# Fitting a nanobody to the strands of a PUA domain

This site on a bacterial PUA domain-containing protein poses a mixed chemical problem. Its strands and loops set acidic side chains and backbone hydrogen-bonding groups beside small nonpolar residues, so a binder must cover greasy surface while compensating the polar groups it takes away from water. All structures and binding effects described here are computed, not measured.

Target: MKGGKSLLPSGIKDVDGSFDAGEVVHCVDGRGMEFARGMVNYSSAEIKRIKGLKSSELEGVLGYKVYDEVIHRDNLVVL

Starting nanobody: QVQLVESGGGSVQPGESLRLSCQASGRPFSSLRMAWYRQAPGKQRELVARINPYGNTKYGDSAWGRFTISRDNTRNTVYLQMTSLNVEDTAVYYCNGAILTVGNPSPRDDYWGRGTQVTVSS

Backbone model:
């Protein structure tokens, strides 16, 4: 069963580890369980600044917006 | 729990090569982003090279064109091939492992080895 949705900034409470855009990360839910893996569109530093925000708010915080999603569904593998 | 043990350090002359190894024990090596860092006396620890579980690499400025990171997931080992060494490469080299997460992670520290000394002198 594969119910892939993109990971948006609003669905992120935090990040752990230091990484650049383009790295593959583990996605962990509110129970602490890994539910997916995927390639991030933003660095860990950028994600720390935009976590919890709506996509419309990203440009105001970062000074730019290239992607709405932290991980696009095409680059997300649900486990 | 992951433990990392470096080997292959030593003393060499400028222009020579060394190959460092880092053996991981414990699980899950195949999920770790691995890296080599180094720290010269009086300097901050700096990234030399990193390699994710899928083989994608990135190099620090000091390693450009001279060093190659690789990994062997069947042996739970990461390597750093260093060539064209110069005196500025003298440092303790540390193996590092990390699990990179987003969403709702619990904070965790990276895994670090004890380091291996590399000394380049004429």
């Amino acid at each position: 069963m594969k119910g892939g949705k993109s990971l948006l900034p609003s669905g992120i409470k935090d990040v752990d580890g230091s990484f650049d855009a383009g790295e593959v990360v583990h996605c962990v839910d509110g129970r602490g369980m890994e539910f997916a893996r995927g390639m991030v569109n933003y660095s860990s530093a950028e994600i720390k600044r935009i976590k919890g925000l709506k996509s419309s708010e990203l440009e105001g915080v970062l000074g730019y917006k290239v992607y709405d999603e932290v991980i696009h569904r095409d680059n997300l593998v649900v486990l | 729990q992951v433990q990392l043990v470096e080997s292959g350090g030593g003393s060499v002359q400028p222009g020579e090569s060394l190959r460092l190894s880092c053996q991981a024990s414990g699980r899950p090596f195949s999920s770790l982003r691995m890296a080599w860092y180094r720290q010269a006396p009086g300097k901050q620890r700096e990234l030399v090279a990193r390699i994710n579980p899928y083989g994608n690499t990135k190099y620090g400025d000091s390693a450009w064109g001279r060093f190659t990171i690789s990994r062997d997931n069947t042996r739970n080992t990461v390597y750093l091939q260093m060539t064209s060494l110069n005196v500025e490469d003298t440092a303790v080299y540390y193996c590092n492992g990390a699990i990179l997460t987003v969403g709702n992670p619990s904070p965790r520290d990276d895994y670090w080895g004890r380091g291996t000394q590399v000394t380049v002198s004429s």

Numbering is sequential along each chain, not by an antibody scheme. Each variant is made from, and compared with, the best design so far, called the reference. Replacements are always in the binder's recognition loops, CDR1 to CDR3.

## 1. Arg50Asn and Val102Tyr

Arg50 in CDR2 forms salt bridges with target Asp20 and Glu23. Val102 in CDR3 nestles against target Val15, Val25 and Cys27 and pairs its backbone with His26 and Val28. The variant's predicted grip is far looser than before, and no reliable pose emerges. Lost charge pairing or an oversized ring could be responsible.

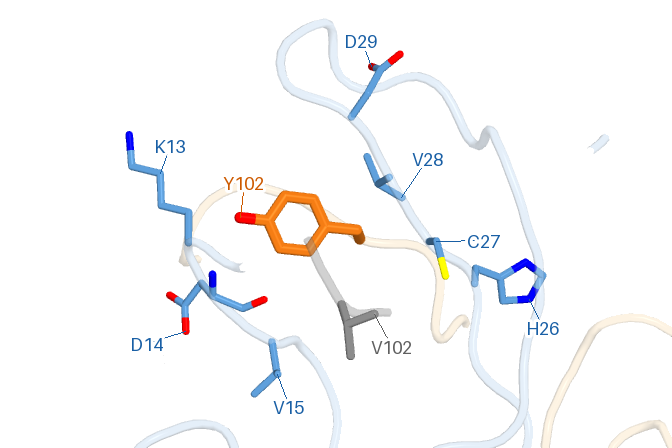
Val102Tyr is overlaid on the reference pose, with the old side chain gray, the new one orange, and target residues including Val15 and Cys27 blue. These views use one predicted model apiece and draw its polar contacts as dashes; the discussion ignores those that don't recur across predictions.

## 2. Ala98Asn

Ala98 in CDR3 has no stable target contact. When Ala98Asn is introduced into the reference, predicted binding declines sharply. The binder cannot be placed with confidence, and the contacts do not explain why. The larger side chain may disturb the loop's base.

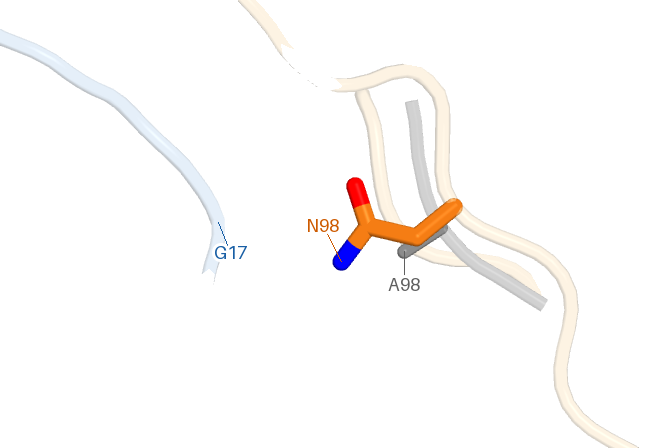
Ala98Asn is shown with target Gly17.

## 3. Ser106Gly and Arg108Pro

In CDR3, Ser106 grazes target Asp16, and the Arg108 backbone hydrogen-bonds to it. Carrying both replacements, the binder is expected to attach far less firmly. Its position is unresolved. Proline lacks a backbone NH and glycine adds flexibility, so either might unsettle the loop.

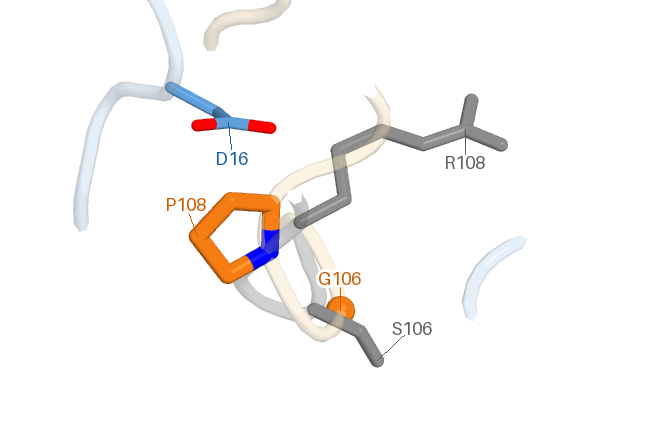
Ser106Gly and Arg108Pro are shown with target Asp16.

## 4. Ile99Lys and Leu100Pro

In CDR3, Ile99 rests on target His26. Leu100 contacts target Gly17, Phe19 and Val25 and pairs its backbone with His26. This variant's modelled interaction is much weaker than the reference's, with no dependable pose. Proline plausibly disrupts the backbone pairing, though the lysine's effect cannot be separated.

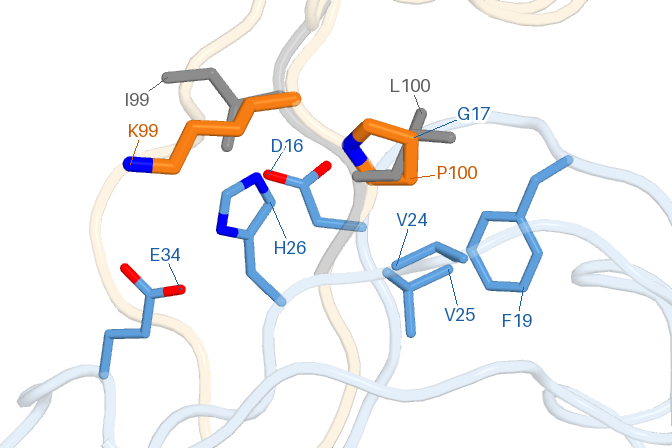
Ile99Lys and Leu100Pro appear with target Phe19, Val25 and His26.

## 5. Pro28Ser and Asn56Gln

Neither Pro28 in CDR1 nor Asn56 in CDR2 touches the target consistently. Together, the replacements are predicted to improve binding, and the variant becomes the reference.

Binder Ser28 still makes no lasting contact, while Gln56 brushes target Val24. Binder Tyr54 gains a hydrogen bond to target Arg37, and binder Ile99 loses its packing against target His26. The loops may settle slightly differently, but neither replacement can be credited alone.

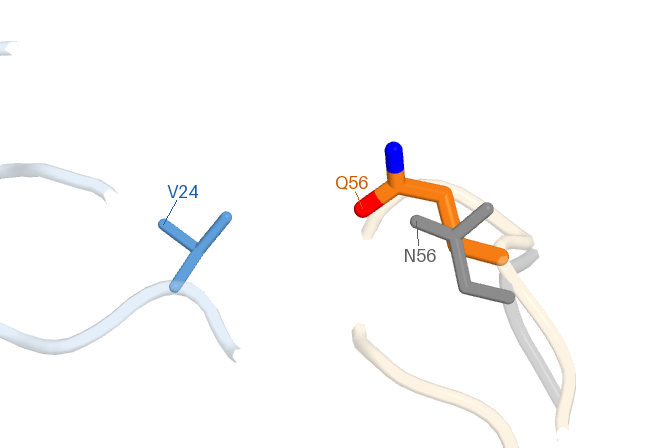
Asn56Gln is shown with target Val24.

## 6. Val102Glu and Asp110Phe

In CDR3, Val102 lies among target Val15, Val25 and Cys27, whereas Asp110 has no regular target partner. Applied to the reference, the pair strongly disfavors predicted binding and leaves no clear pose. Burying a carboxylate among nonpolar groups is a likely cost, although the phenylalanine could also alter the loop.

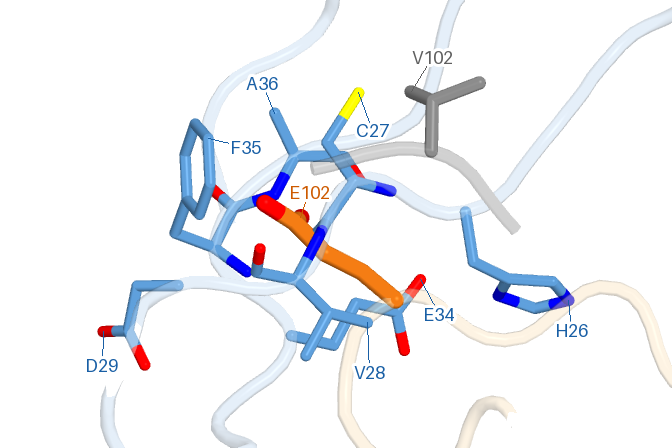
Val102Glu is overlaid on the reference pose with target His26, Cys27 and Val28.

## 7. Asn104Gly

Asn104 in CDR3 lies against target Lys13 and Gly30 and shares a backbone hydrogen bond with Val28. The variant's computed grip is looser than before.

Glycine keeps only the backbone bond. Binder Pro105 leaves target Asp14, Val15 and Asp16 for Gly30, while binder Ile99 and Val102 gain contacts with target His26 and Leu7, respectively. The asparagine side chain may help hold the loop tip in position.

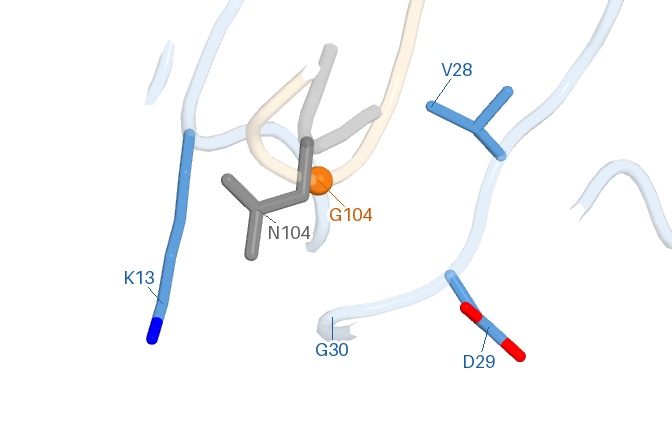
Asn104Gly appears with target Lys13, Val28 and Gly30.

## 8. Gly103Arg and Asn104Asp

Gly103 in CDR3 makes backbone hydrogen bonds with target Lys13 and Asp14, and Asn104 touches target Lys13, Val28 and Gly30. With both replaced, predicted binding declines steeply, and the binder's placement is uncertain. The turn may need glycine's backbone freedom, or it may tolerate the new charges poorly.

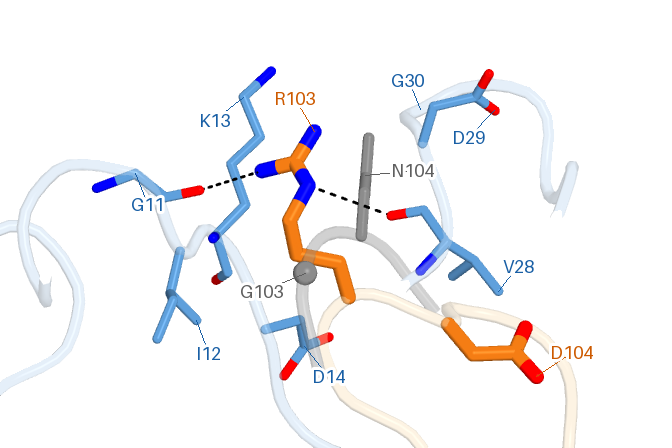
Gly103Arg and Asn104Asp appear with target Lys13, Asp14 and Gly30.

## 9. Leu100His and Thr101Val

Leu100 covers target Gly17, Phe19 and Val25. Its CDR3 neighbour Thr101 touches target Val28 and pairs its backbone with Asp16. Carrying these replacements, the binder is expected to attach much less firmly. No trustworthy pose results. Polar histidine may suit the leucine's site poorly, and losing threonine's hydroxyl may also matter.

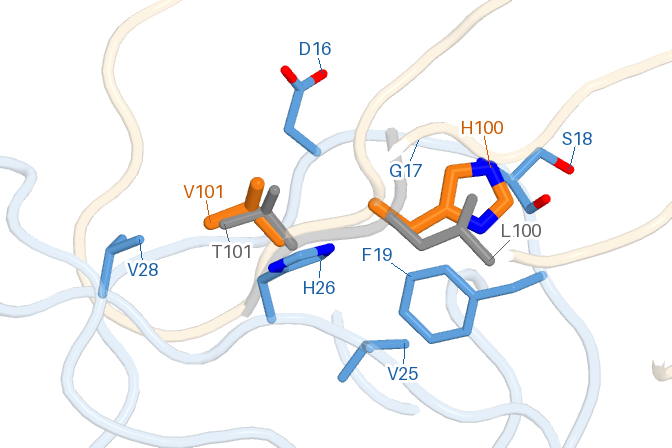
Leu100His and Thr101Val appear with target Phe19, Val25 and Val28.

## 10. Arg50His and Ile99Ser

Arg50 pairs with target Asp20 and Glu23, while Ile99 only skims target Asp16, Gly17 and His26. The variant's computed interaction is far weaker than the reference's, with no well-defined pose. Histidine is shorter than arginine and mostly neutral, so it probably cannot keep both salt bridges. Serine also offers less nonpolar surface than isoleucine.

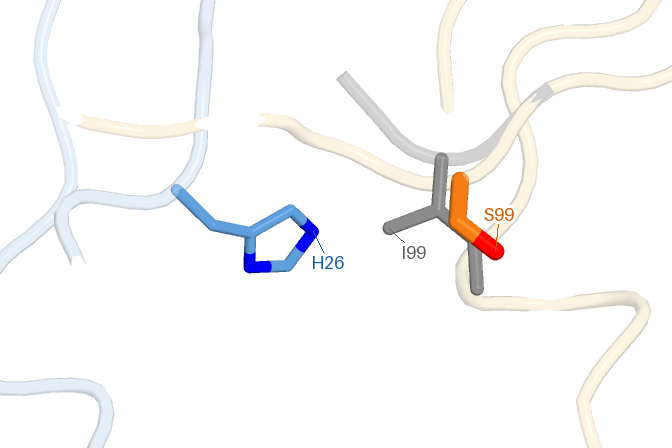
Ile99Ser is overlaid on the reference pose with target His26.

## 11. Ile99Tyr

Ile99, in glancing contact with target Asp16, Gly17 and His26, is now replaced alone. Ile99Tyr is predicted to improve binding and joins the reference.

The tyrosine settles against target His26. Binder Ser31 gains a hydrogen bond from its backbone to that histidine, and binder Val102 reaches target Leu7. The broad ring seems to fill space that isoleucine leaves open.

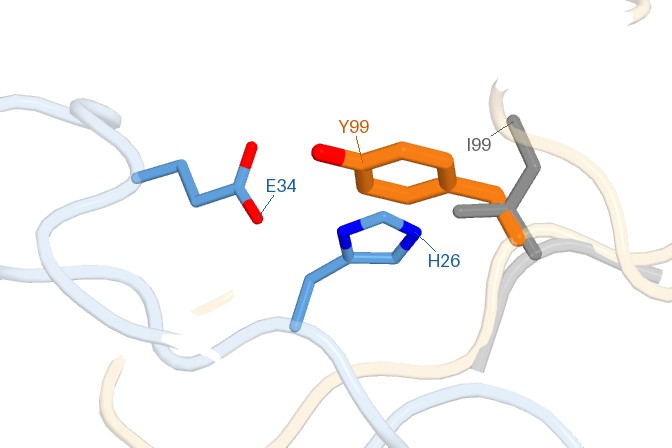
Ile99Tyr is shown with target His26 and Glu34.

## 12. Ser31Lys and Thr101Ser

Ser31 in CDR1 bonds through its backbone to target His26, and Thr101 contacts target Asp16 and Val28. Applied to the reference, the pair favors predicted binding, and both are carried forward.

The earlier contacts persist, both new residues lean on target His26, and Lys31 forms a salt bridge with target Glu34. That added charge pair is a plausible cause, but no variant isolates it.

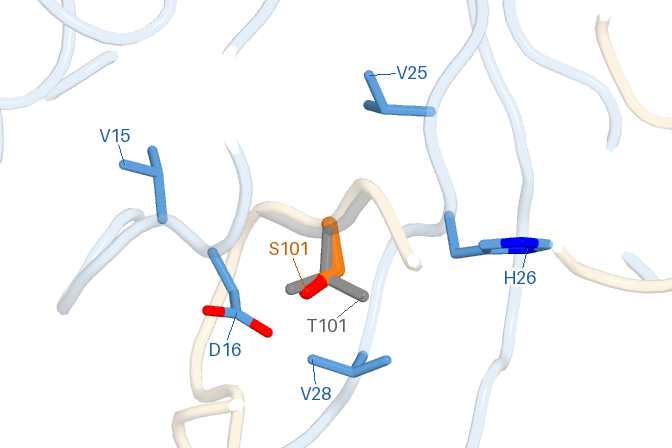
Thr101Ser appears with target Asp16, His26 and Val28.

## 13. Leu100Ala

Leu100 sits against target Gly17, Phe19 and Val25, its backbone bonded to His26. The variant's predicted grip is far looser than before.

Alanine retains only the Phe19 contact and the backbone bond. Binder Arg33 loses its bonds to target Ser18 and Glu23, and binder Arg50 loses its packing against Glu23. New contacts from binder Gln56 to target Gly22, Glu23 and Val24 do not compensate. Leucine's bulk appears to seat the neighbouring polar contacts as well as cover nonpolar surface.

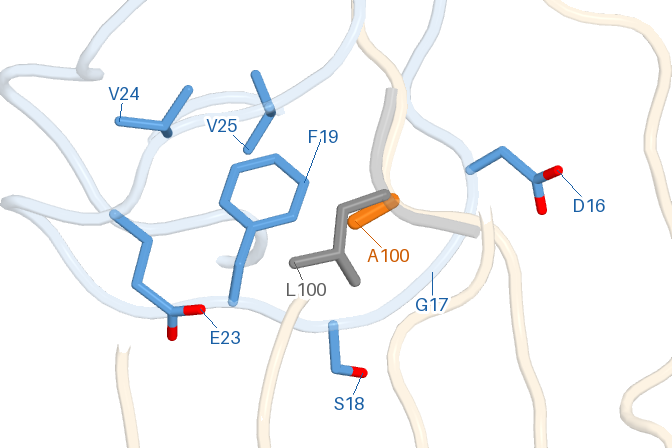
Leu100Ala appears with target Gly17, Phe19 and Val25.

## 14. Tyr54Phe and Asn104Gly

Tyr54 in CDR2 rests on target Val24 and Arg37, and Asn104 on target Lys13 and Gly30. When both replacements enter the reference, modelled binding declines greatly.

Phenylalanine keeps the ring's contacts, but glycine retains only its backbone bond to target Val28. Binder Pro105 again leaves target Asp14, Val15 and Asp16, suggesting that a shifted loop tip contributes.

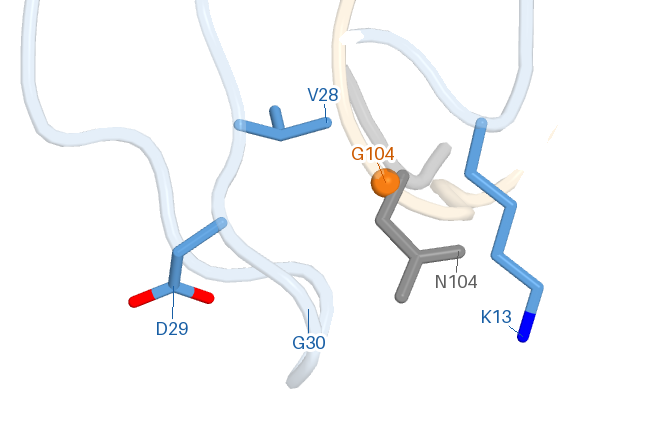
Asn104Gly is shown with target Lys13, Val28 and Gly30.

## 15. Asn104Gly

Asn104, still touching target Lys13, Val28 and Gly30, is replaced alone in the current reference. Carrying Asn104Gly, the binder is expected to attach less firmly.

Only the backbone bond survives, and binder Pro105 moves to target Gly30 as in variant 7. The loss is milder than in variant 14, which suggests that Tyr54Phe adds to the cost there.

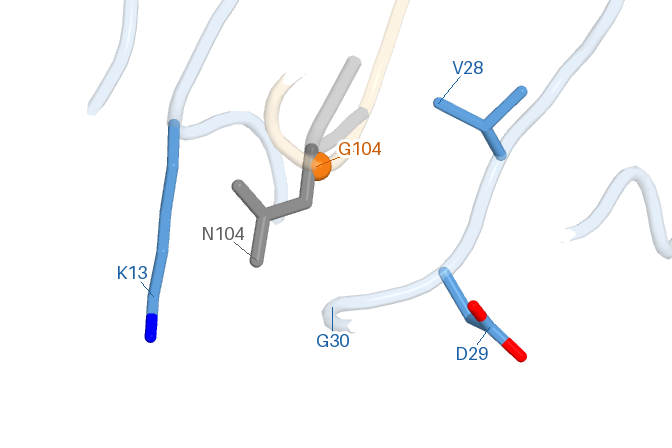
Asn104Gly appears with target Lys13, Asp29 and Gly30.

## 16. Tyr54Phe

This replacement removes just the hydroxyl from Tyr54, which lies against target Val24 and Arg37. The variant's predicted interaction is weaker than the reference's.

Phenylalanine touches the same residues, so the contacts do not explain the loss. The hydrogen bond to target Arg37 in variant 5 hints at a polar role, though the current reference does not show that bond.

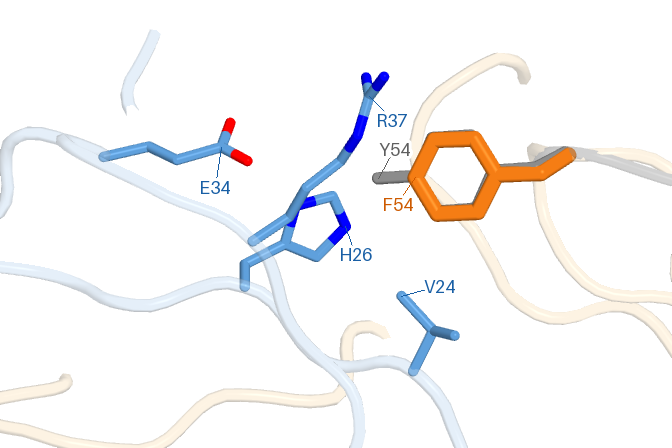
Tyr54Phe is shown with target Val24 and Arg37.

## The resulting design

Variant 12 is the best overall, carrying Pro28Ser, Ser31Lys, Asn56Gln, Ile99Tyr and Thr101Ser. It is predicted to bind far better than the starting nanobody, with a confidently modelled interface.

Final sequence: QVQLVESGGGSVQPGESLRLSCQASGRSFSKLRMAWYRQAPGKQRELVARINPYGQTKYGDSAWGRFTISRDNTRNTVYLQMTSLNVEDTAVYYCNGAYLSVGNPSPRDDYWGRGTQVTVSS

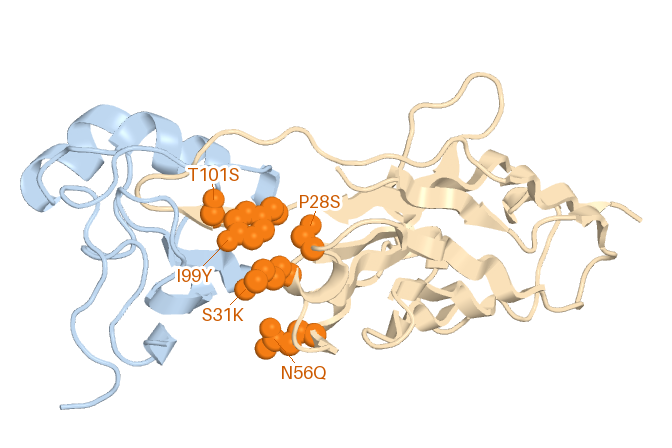
The final complex shows the target in pale blue and the binder in pale orange, with replaced side chains as orange spheres.

## What this target wants from a binder

The predictions favor a CDR3 whose residues 100 to 104 pair their backbone with target Lys13, Asp14, Asp16, His26 and Val28. Single replacements support a bulky nonpolar leucine at binder position 100, asparagine over glycine at 104, and an aromatic tyrosine at 99. Compact Val102 and flexible Gly103 also seem preferred, on evidence from paired replacements only.

Around this core, the predictions favor positive charge: binder Arg33, Arg50 and Lys58 facing the target's Asp20 and Glu23 patch, and binder Lys31 facing target Glu34. None of these charges is tested alone. Binder position 54 does better with tyrosine than with phenylalanine.

The predictions argue against shrinking binder Leu100 or putting asparagine at 98, even though that position has no stable contact. Less directly, they discourage proline at 100 or 108, bulk or charge at 102, and giving up Arg50.